The nanobody covered a mostly helical surface of RecX, a regulatory protein from Alteromonadaceae. This surface combined small side chains and a tryptophan with several arginines and glutamates.

Target sequence: MTDNTPSSIRETLTRLLARREHSERELYQKLQQRGISAQELSPILEQFKQRGWQSNLRFAESFVRQRIAKGQGQLRIRNELRERGVEDSAVNQALAEQDVDWFELAKTVHDKKFSRDALPLTAQQKQKHQRYLQYRGFSPDQIQYACSCEFSHPGFKRKSTF

Starting nanobody: QVQLVESGGGLVQAGGSLRLSCAASGSIPGIIAMGWYRQAPGKQRELVAAIFSSGREIYADSVKGRFTISRDNAKNTVYLQMNSLKPGDTAVYYCNLMVMESGSFYDYWGQGTQVTVSS

Predicted structure:
């Protein structure tokens, strides 16, 4: 941290944005940690937004891709984006663009974590599986799907959503 | 003083391709980013693509997957490969160079090249 001049603030924003996407709120938080007030940052960040170097939508798109690759469910991704100040329209657009089969993602995450549990599962193990997927951010329907496939034989119908 | 020379614009049918280039010459201090902006009639100038000195690329949502920005650092030249062109891509395309000199940012802009996409 060198100082709070406009030139120093522009240099800091340039380095951050050249490295990766950031949400607007994230930039305020990072620069506040460096002793730069919202009043000092706001007019300069507006210039970066106008030139297209900062975009909450691009941040959301990058965030969604990264979290899907880590096996996070849609509910958690939405909550984390909102915490980072991303407006609902950008969240919805970023999620829609990924065209994710959330049921299959939940199944994949479940099987990767619990492939070594012996069948049949105890009630305690079933509860542990469901709690884990809920923590990862999957909806009840997606959790039912992921856990039900573990107990199904070929030819049985898939269980209904809840 | 920096001079930007743009080329590659023109008329093309929808679905076609064009490649824009922009060479920067003169005494060029620390380059921060090179890029392309466009302006259609009645609209504000908007970012199309940029490439930072770090190599990181950003793209407008409307051109992702169809346009590719690249650069030749030895020639200080930036390129925009435009594929699968649509009538909505019709605009004047401007090359942009952002530099840092003596702690200040400077933008240099080309004169613009017309891209027209017919249906």
């Amino acid at each position: 941290m060198t100082d709070n001049t406009p030139s120093s603030i522009r240099e800091t924003l340039t380095r951050l944005l050249a490295r990766r996407e950031h949400s607007e709120r994230e930039l305020y938080q990072k620069l506040q940690q460096r002793g730069i007030s919202a009043q000092e940052l706001s007019p300069i960040l507006e210039q970066f937004k106008q030139r297209g170097w900062q975009s909450n939508l691009r941040f959301a798109e990058s965030f969604v891709r990264q979290r899907i690759a880590k096996g996070q469910g849609q509910l958690r991704i939405r909550n984390e984006l909102r915490e980072r100040g991303v407006e609902d329209s950008a969240v919805n657009q970023a999620l829609a663009e990924q065209d994710v089969d959330w049921f299959e993602l939940a199944k994949t995450v479940h099987d990767k974590k619990f492939s070594r549990d012996a069948l049949p599962l105890t009630a305690q193990q079933k509860q542990k599986h469901q709690r884990y997927l809920q923590y990862r951010g999957f909806s009840p329907d997606q959790i039912q799907y992921a856990c039900s496939c573990e107990f199904s034989h070929p030819g049985f119908k898939r269980k209904s959503t809840f | 003083q920096v001079q930007l020379v743009e080329s590659g614009g023109g008329l093309v049918q929808a679905g076609g391709s064009l490649r824009l280039s922009c060479a920067a010459s003169g005494s060029i201090p620390g380059i921060i980013a090179m890029g392309w902006y466009r302006q259609a009639p009645g609209k504000q100038r908007e970012l199309v693509a940029a490439i930072f000195s770090s190599g990181r690329e950003i793209y407008a949502d409307s051109v992702k997957g169809r346009f590719t920005i690249s650069r030749d650092n030895a020639k200080n030249t930036v390129y925009l490969q435009m594929n699968s062109l649509k009538p909505g891509d019709t605009a004047v395309y401007y090359c942009n160079l952002m530099v840092m000199e003596s702690g200040s940012f400077y933008d240099y802009w080309g004169q613009g090249t017309q891209v027209t996409v017919s249906s």

Residues were numbered sequentially along each chain, not by an antibody scheme. All structures and binding changes came from computation, and none was checked by experiment. Each mutant was made from, and compared with, the best design so far.

## Mutant 1: position 54

The mutation p.Ser54Asn replaced a CDR2 serine that hydrogen-bonded to the backbone of target Ala18. It was expected to enhance affinity and was carried forward. Asparagine kept the bond, perhaps with better geometry, although the contacts alone did not explain the gain.

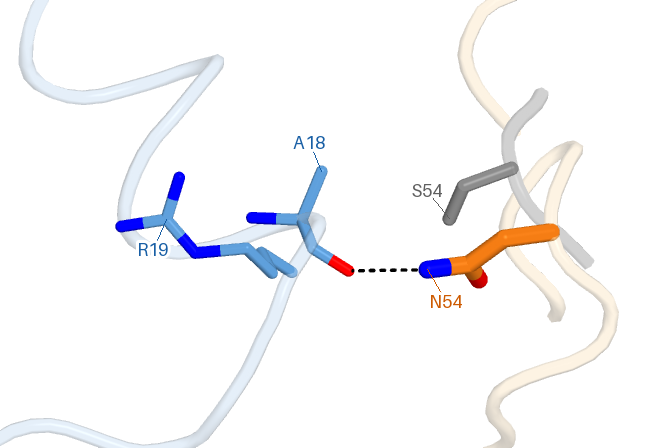
The mutation p.Ser54Asn near target Ala18 and Arg19, with the old side chain gray, the new one orange and target residues blue. Here and below, any dashes link polar atoms that lie close in one sampled model; the discussion ignores those that don't recur across predictions.

## Mutant 2: position 56

In CDR2, p.Arg56His replaced an arginine that hydrogen-bonded to the backbone of target Leu17 and Ala18, touched Arg19 and Arg20, and formed a salt bridge with Glu21. The mutant came out behind in the prediction and was dropped. Histidine retained only contact with Ala18, probably because it was too short and mostly uncharged. The salt bridge from binder Lys64 to target Glu97 also disappeared.

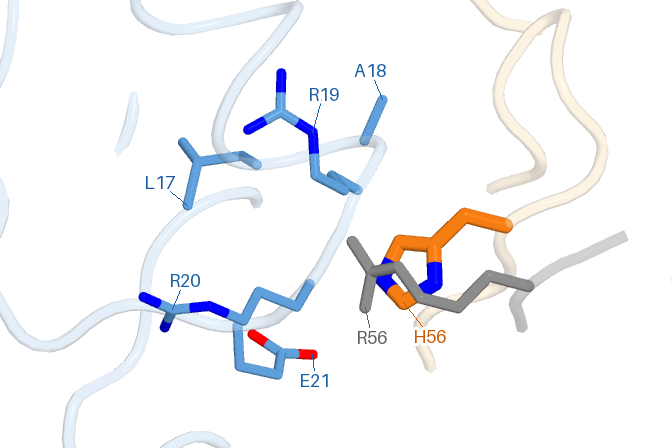
The mutation p.Arg56His beside target Leu17 through Glu21.

## Mutant 3: positions 52 and 56

Here p.Phe52Ser removed a CDR2 ring lying against target Ala18 and Trp53, while p.Arg56Leu removed the arginine that reached Glu21 and the nearby backbone. The pair severely underperformed in silico and was discarded. No reliable binding arrangement emerged. Losing both nonpolar surface and charge pairing was a plausible cause, but the two effects could not be separated.

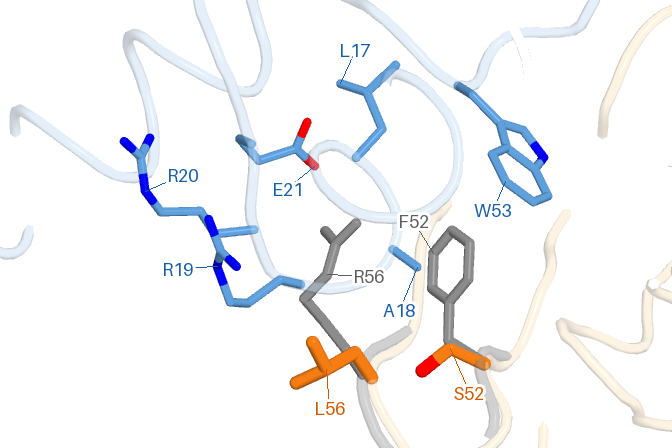
The mutations p.Phe52Ser and p.Arg56Leu, laid onto the earlier design's pose, near target Ala18, Glu21 and Trp53.

## Mutant 4: position 105

The CDR3 mutation p.Phe105Trp enlarged a ring that rested on target Glu11 and Thr14. Predicted affinity was essentially unchanged, so phenylalanine stayed. Tryptophan instead touched target Arg10, Phe48 and Arg51, apparently trading one patch for another of similar value.

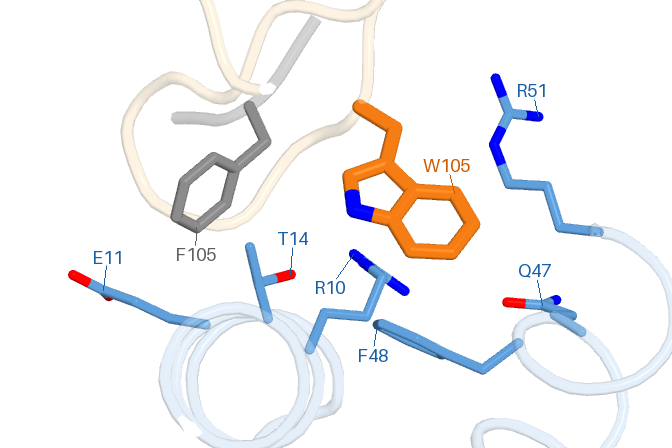
The mutation p.Phe105Trp among target Arg10, Glu11, Thr14, Phe48 and Arg51.

## Mutant 5: position 54

With p.Asn54Trp, a bulky ring replaced the amide bonded to the backbone of target Ala18. The change was expected to reduce affinity sharply and was not kept. The mutant could not be placed on the target with confidence. Since serine and asparagine both made the bond, the site probably suited a compact polar group.

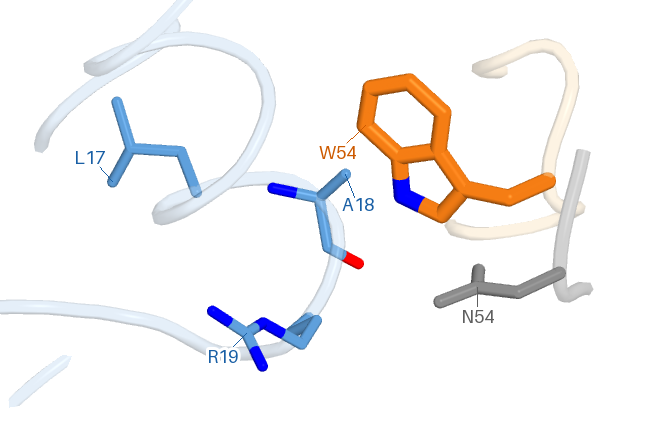
The mutation p.Asn54Trp near target Leu17, Ala18 and Arg19.

## Mutant 6: position 52

The mutation p.Phe52Tyr added a hydroxyl to the ring contacting target Ala18 and Trp53. This mutant fell far behind in the prediction, and phenylalanine was retained. Tyrosine touched only Ala18; binder Ile58 also lost target Trp53, and binder Asn96 lost its hydrogen bond to target Arg51. The hydroxyl may have lacked room or a polar partner, shifting the wider interface.

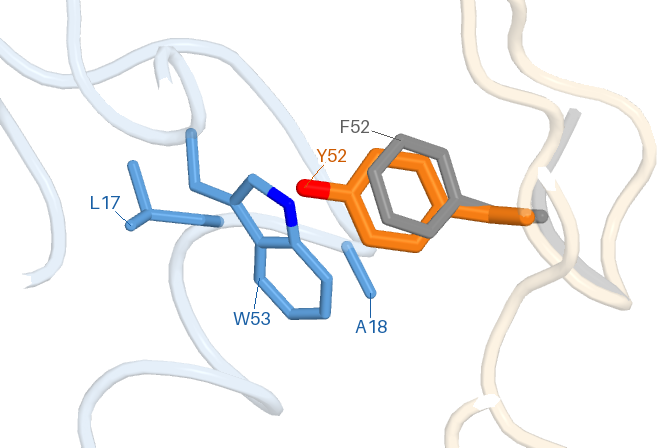
The mutation p.Phe52Tyr near target Leu17, Ala18 and Trp53.

## Mutant 7: position 107

In CDR3, p.Asp107Tyr replaced an aspartate that formed a salt bridge with target Arg51. A large drop in affinity was predicted, and the mutation was set aside. The modelled placement became unreliable, suggesting that a bulky, neutral ring could not substitute for the negative charge facing this arginine.

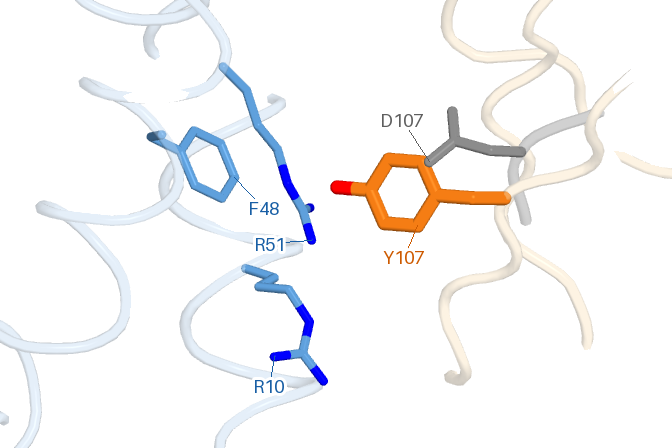
The mutation p.Asp107Tyr near target Arg10, Phe48 and Arg51.

## Mutant 8: position 96

The mutation p.Asn96Gln lengthened a CDR3 side chain that hydrogen-bonded to target Arg51. It underperformed by a wide margin in silico and was dropped. Glutamine only grazed Arg51, and the salt bridge from binder Lys64 to target Glu97 was lost. The amide chemistry was unchanged, so the extra methylene probably put the group out of position.

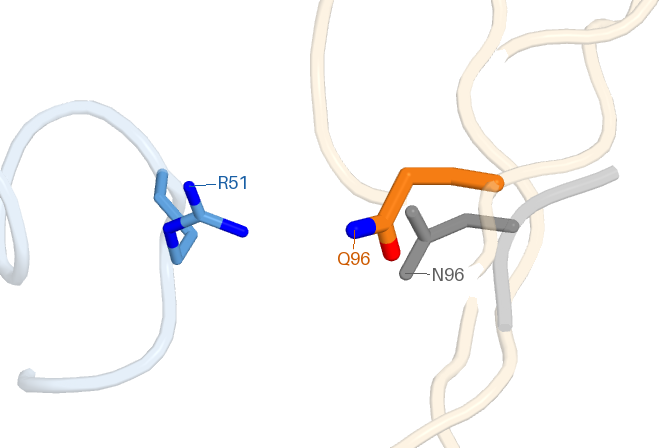
The mutation p.Asn96Gln beside target Arg51.

## Mutant 9: position 33

In CDR1, p.Ala33Ile enlarged a methyl side chain that touched target Trp53. The mutant came out ahead in the prediction and became the best design so far. Isoleucine reached both Thr14 and Trp53, probably filling space that alanine had left empty.

Other contacts shifted too. Binder Tyr37 gained hydrogen bonds to target Arg51 and Trp53, and binder Phe52 exchanged Trp53 for Thr14. Binder Phe105 lost target Thr14, and binder Lys64 lost its salt bridge to target Glu97.

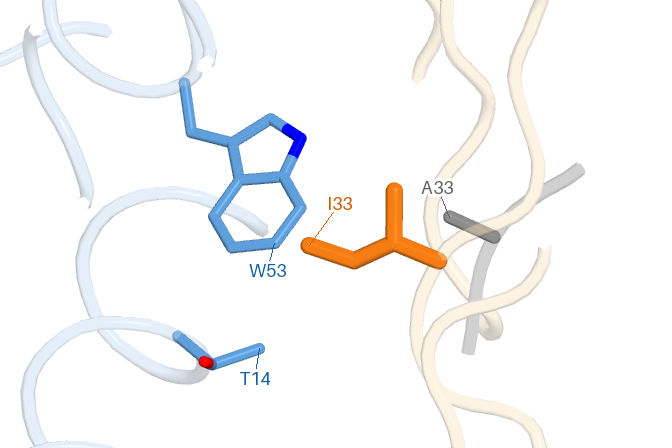
The mutation p.Ala33Ile beside target Thr14 and Trp53.

## Mutant 10: positions 33 and 99

The mutation p.Ile33Leu reshaped the side chain against target Thr14 and Trp53, and p.Val99Gln altered a CDR3 residue with no lasting target contact. Together they were expected to reduce affinity, and neither was kept. Leucine touched only Trp53, Gln99 found no stable partner, and binder Asn54 lost packing against target Ala18. Isoleucine's branch near the backbone may have fitted better, though an indirect effect of Gln99 remained possible.

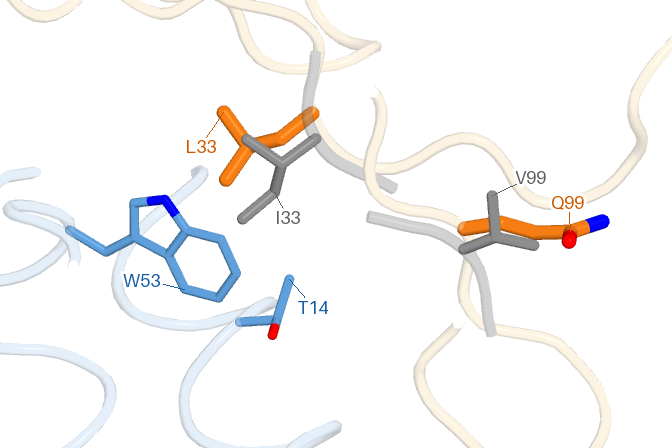
The mutations p.Ile33Leu and p.Val99Gln with target Thr14 and Trp53.

## Mutant 11: positions 98 and 105

Within CDR3, p.Met98Ile replaced a methionine on target Trp53, and p.Phe105Trp replaced the ring now touching target Arg10 and Glu11. This mutant outperformed the best design so far in silico, and both mutations were carried forward. Ile98 kept the Trp53 contact, while Trp105 met Arg10, Phe48 and Trp53. A stiffer aliphatic chain and a broader ring may have fitted more snugly around target Trp53. Trp105 alone had been neutral, but that was before Ile33 arrived, so neither mutation could be given the credit.

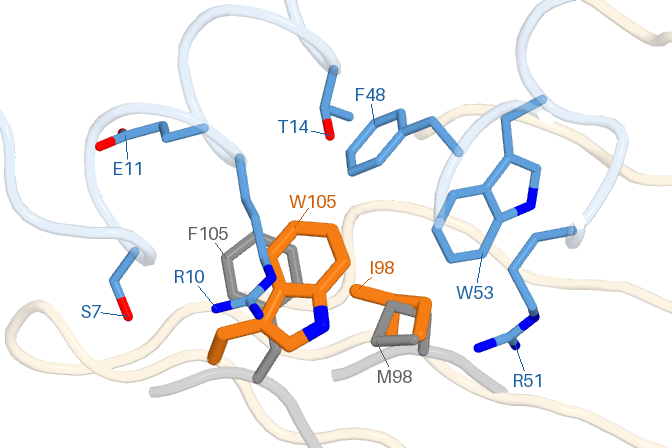
The mutations p.Met98Ile and p.Phe105Trp near target Arg10, Glu11, Phe48 and Trp53.

## Mutant 12: position 105

The mutation p.Trp105Gln exchanged the ring spanning target Arg10, Phe48 and Trp53 for a flexible amide. The prediction placed this mutant behind, so tryptophan stayed. Glutamine touched only Arg10, presumably lacking the broad, flat surface to cover the target's aromatic residues.

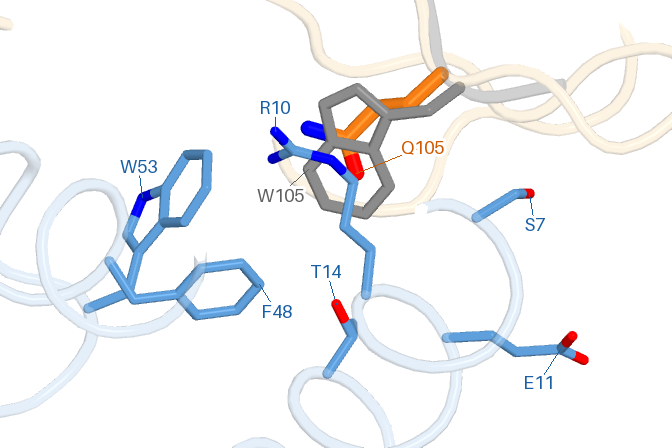
The mutation p.Trp105Gln near target Arg10, Phe48 and Trp53.

## Mutant 13: positions 52 and 58

In CDR2, p.Phe52His replaced the ring on target Thr14, Leu17 and Ala18, while p.Ile58Leu altered a side chain against target Trp53 and Arg58. The pair was expected to reduce affinity greatly and was discarded. No dependable model of the complex was obtained. A more polar ring at position 52 may have been unfavorable, as tyrosine had been, but Leu58 could also have contributed.

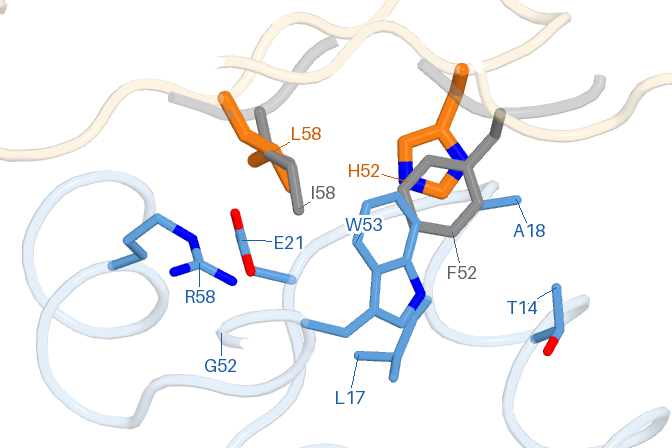
The mutations p.Phe52His and p.Ile58Leu near target Thr14, Leu17, Ala18, Trp53 and Arg58.

## Mutant 14: position 104

The mutation p.Ser104Met lengthened a CDR3 residue that only brushed target Ser7. The mutant came out about level in the prediction, and serine was retained. Methionine made similarly marginal contact, suggesting that this position lay at the rim of the interface.

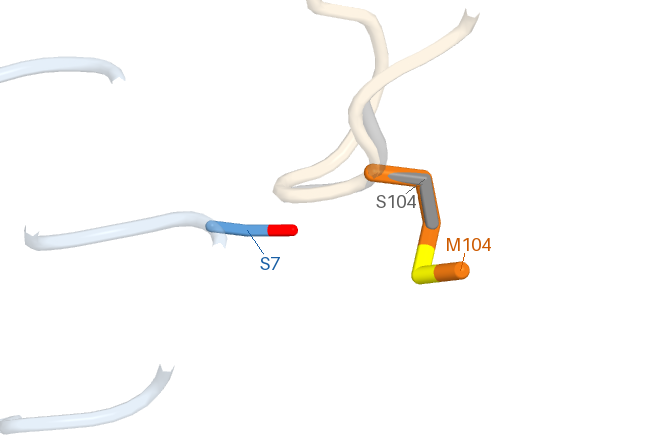
The mutation p.Ser104Met near target Ser7.

## Mutant 15: positions 33 and 105

Here p.Ile33Tyr replaced the isoleucine on target Thr14 and Trp53, and p.Trp105Tyr replaced the tryptophan on target Arg10, Phe48 and Trp53. The mutant underperformed heavily in silico and was not adopted. Tyr33 touched and hydrogen-bonded to Trp53 but missed Thr14, and Tyr105 kept only Arg10. Binder Met100 gained target Thr14, whereas binder Phe52 lost Thr14 and Leu17, and binder Tyr37 lost a hydrogen bond to target Arg51. Crowding at position 33, reduced coverage at 105, or both may have been responsible.

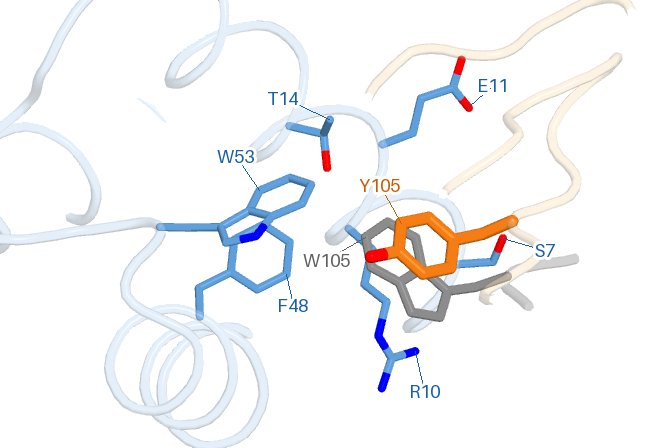
The mutation p.Trp105Tyr near target Arg10, Phe48 and Trp53.

## The final design and its target

The best design overall was mutant 11, carrying p.Ala33Ile, p.Ser54Asn, p.Met98Ile and p.Phe105Trp. It came out far ahead of the starting nanobody in the prediction, and its interface was modelled with confidence.

Final nanobody: QVQLVESGGGLVQAGGSLRLSCAASGSIPGIIIMGWYRQAPGKQRELVAAIFSNGREIYADSVKGRFTISRDNAKNTVYLQMNSLKPGDTAVYYCNLIVMESGSWYDYWGQGTQVTVSS

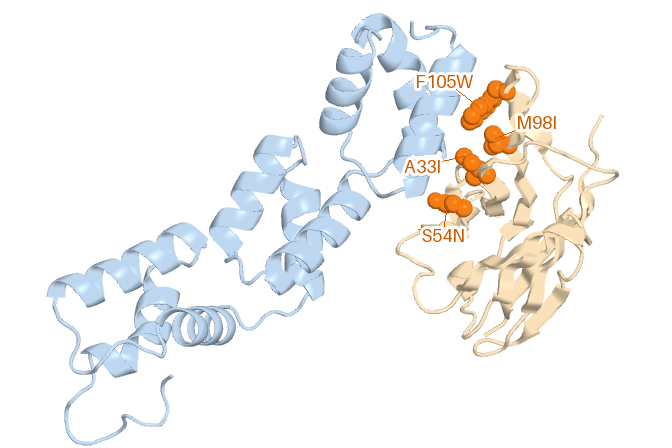
The final complex, with the target pale blue, the binder pale orange and side chains that differ from the start as orange spheres.

The predictions favored a closely fitted nonpolar center. Binder Ile33, Ile58, Ile98 and Trp105 surrounded target Trp53, with Trp105 also reaching Arg10 and Phe48. Binder Phe52 covered target Thr14, Leu17 and Ala18.

Around this center, they favored polar groups of the right length and charge. Target Arg51 was met by binder Tyr37, the short amide of Asn96 and the negative charge of Asp107. On the other side, binder Asn54 bonded to the backbone of target Ala18, and the long, positive Arg56 reached both that backbone and Glu21.

The predictions argued against a smaller or more polar residue at binder position 52, a large ring at 54, and loss of the charges at 56 and 107. They also disfavored a longer amide at 96 and glutamine at 105. Leucine and tyrosine at 33 appeared unfavorable, though each was tested only alongside another mutation.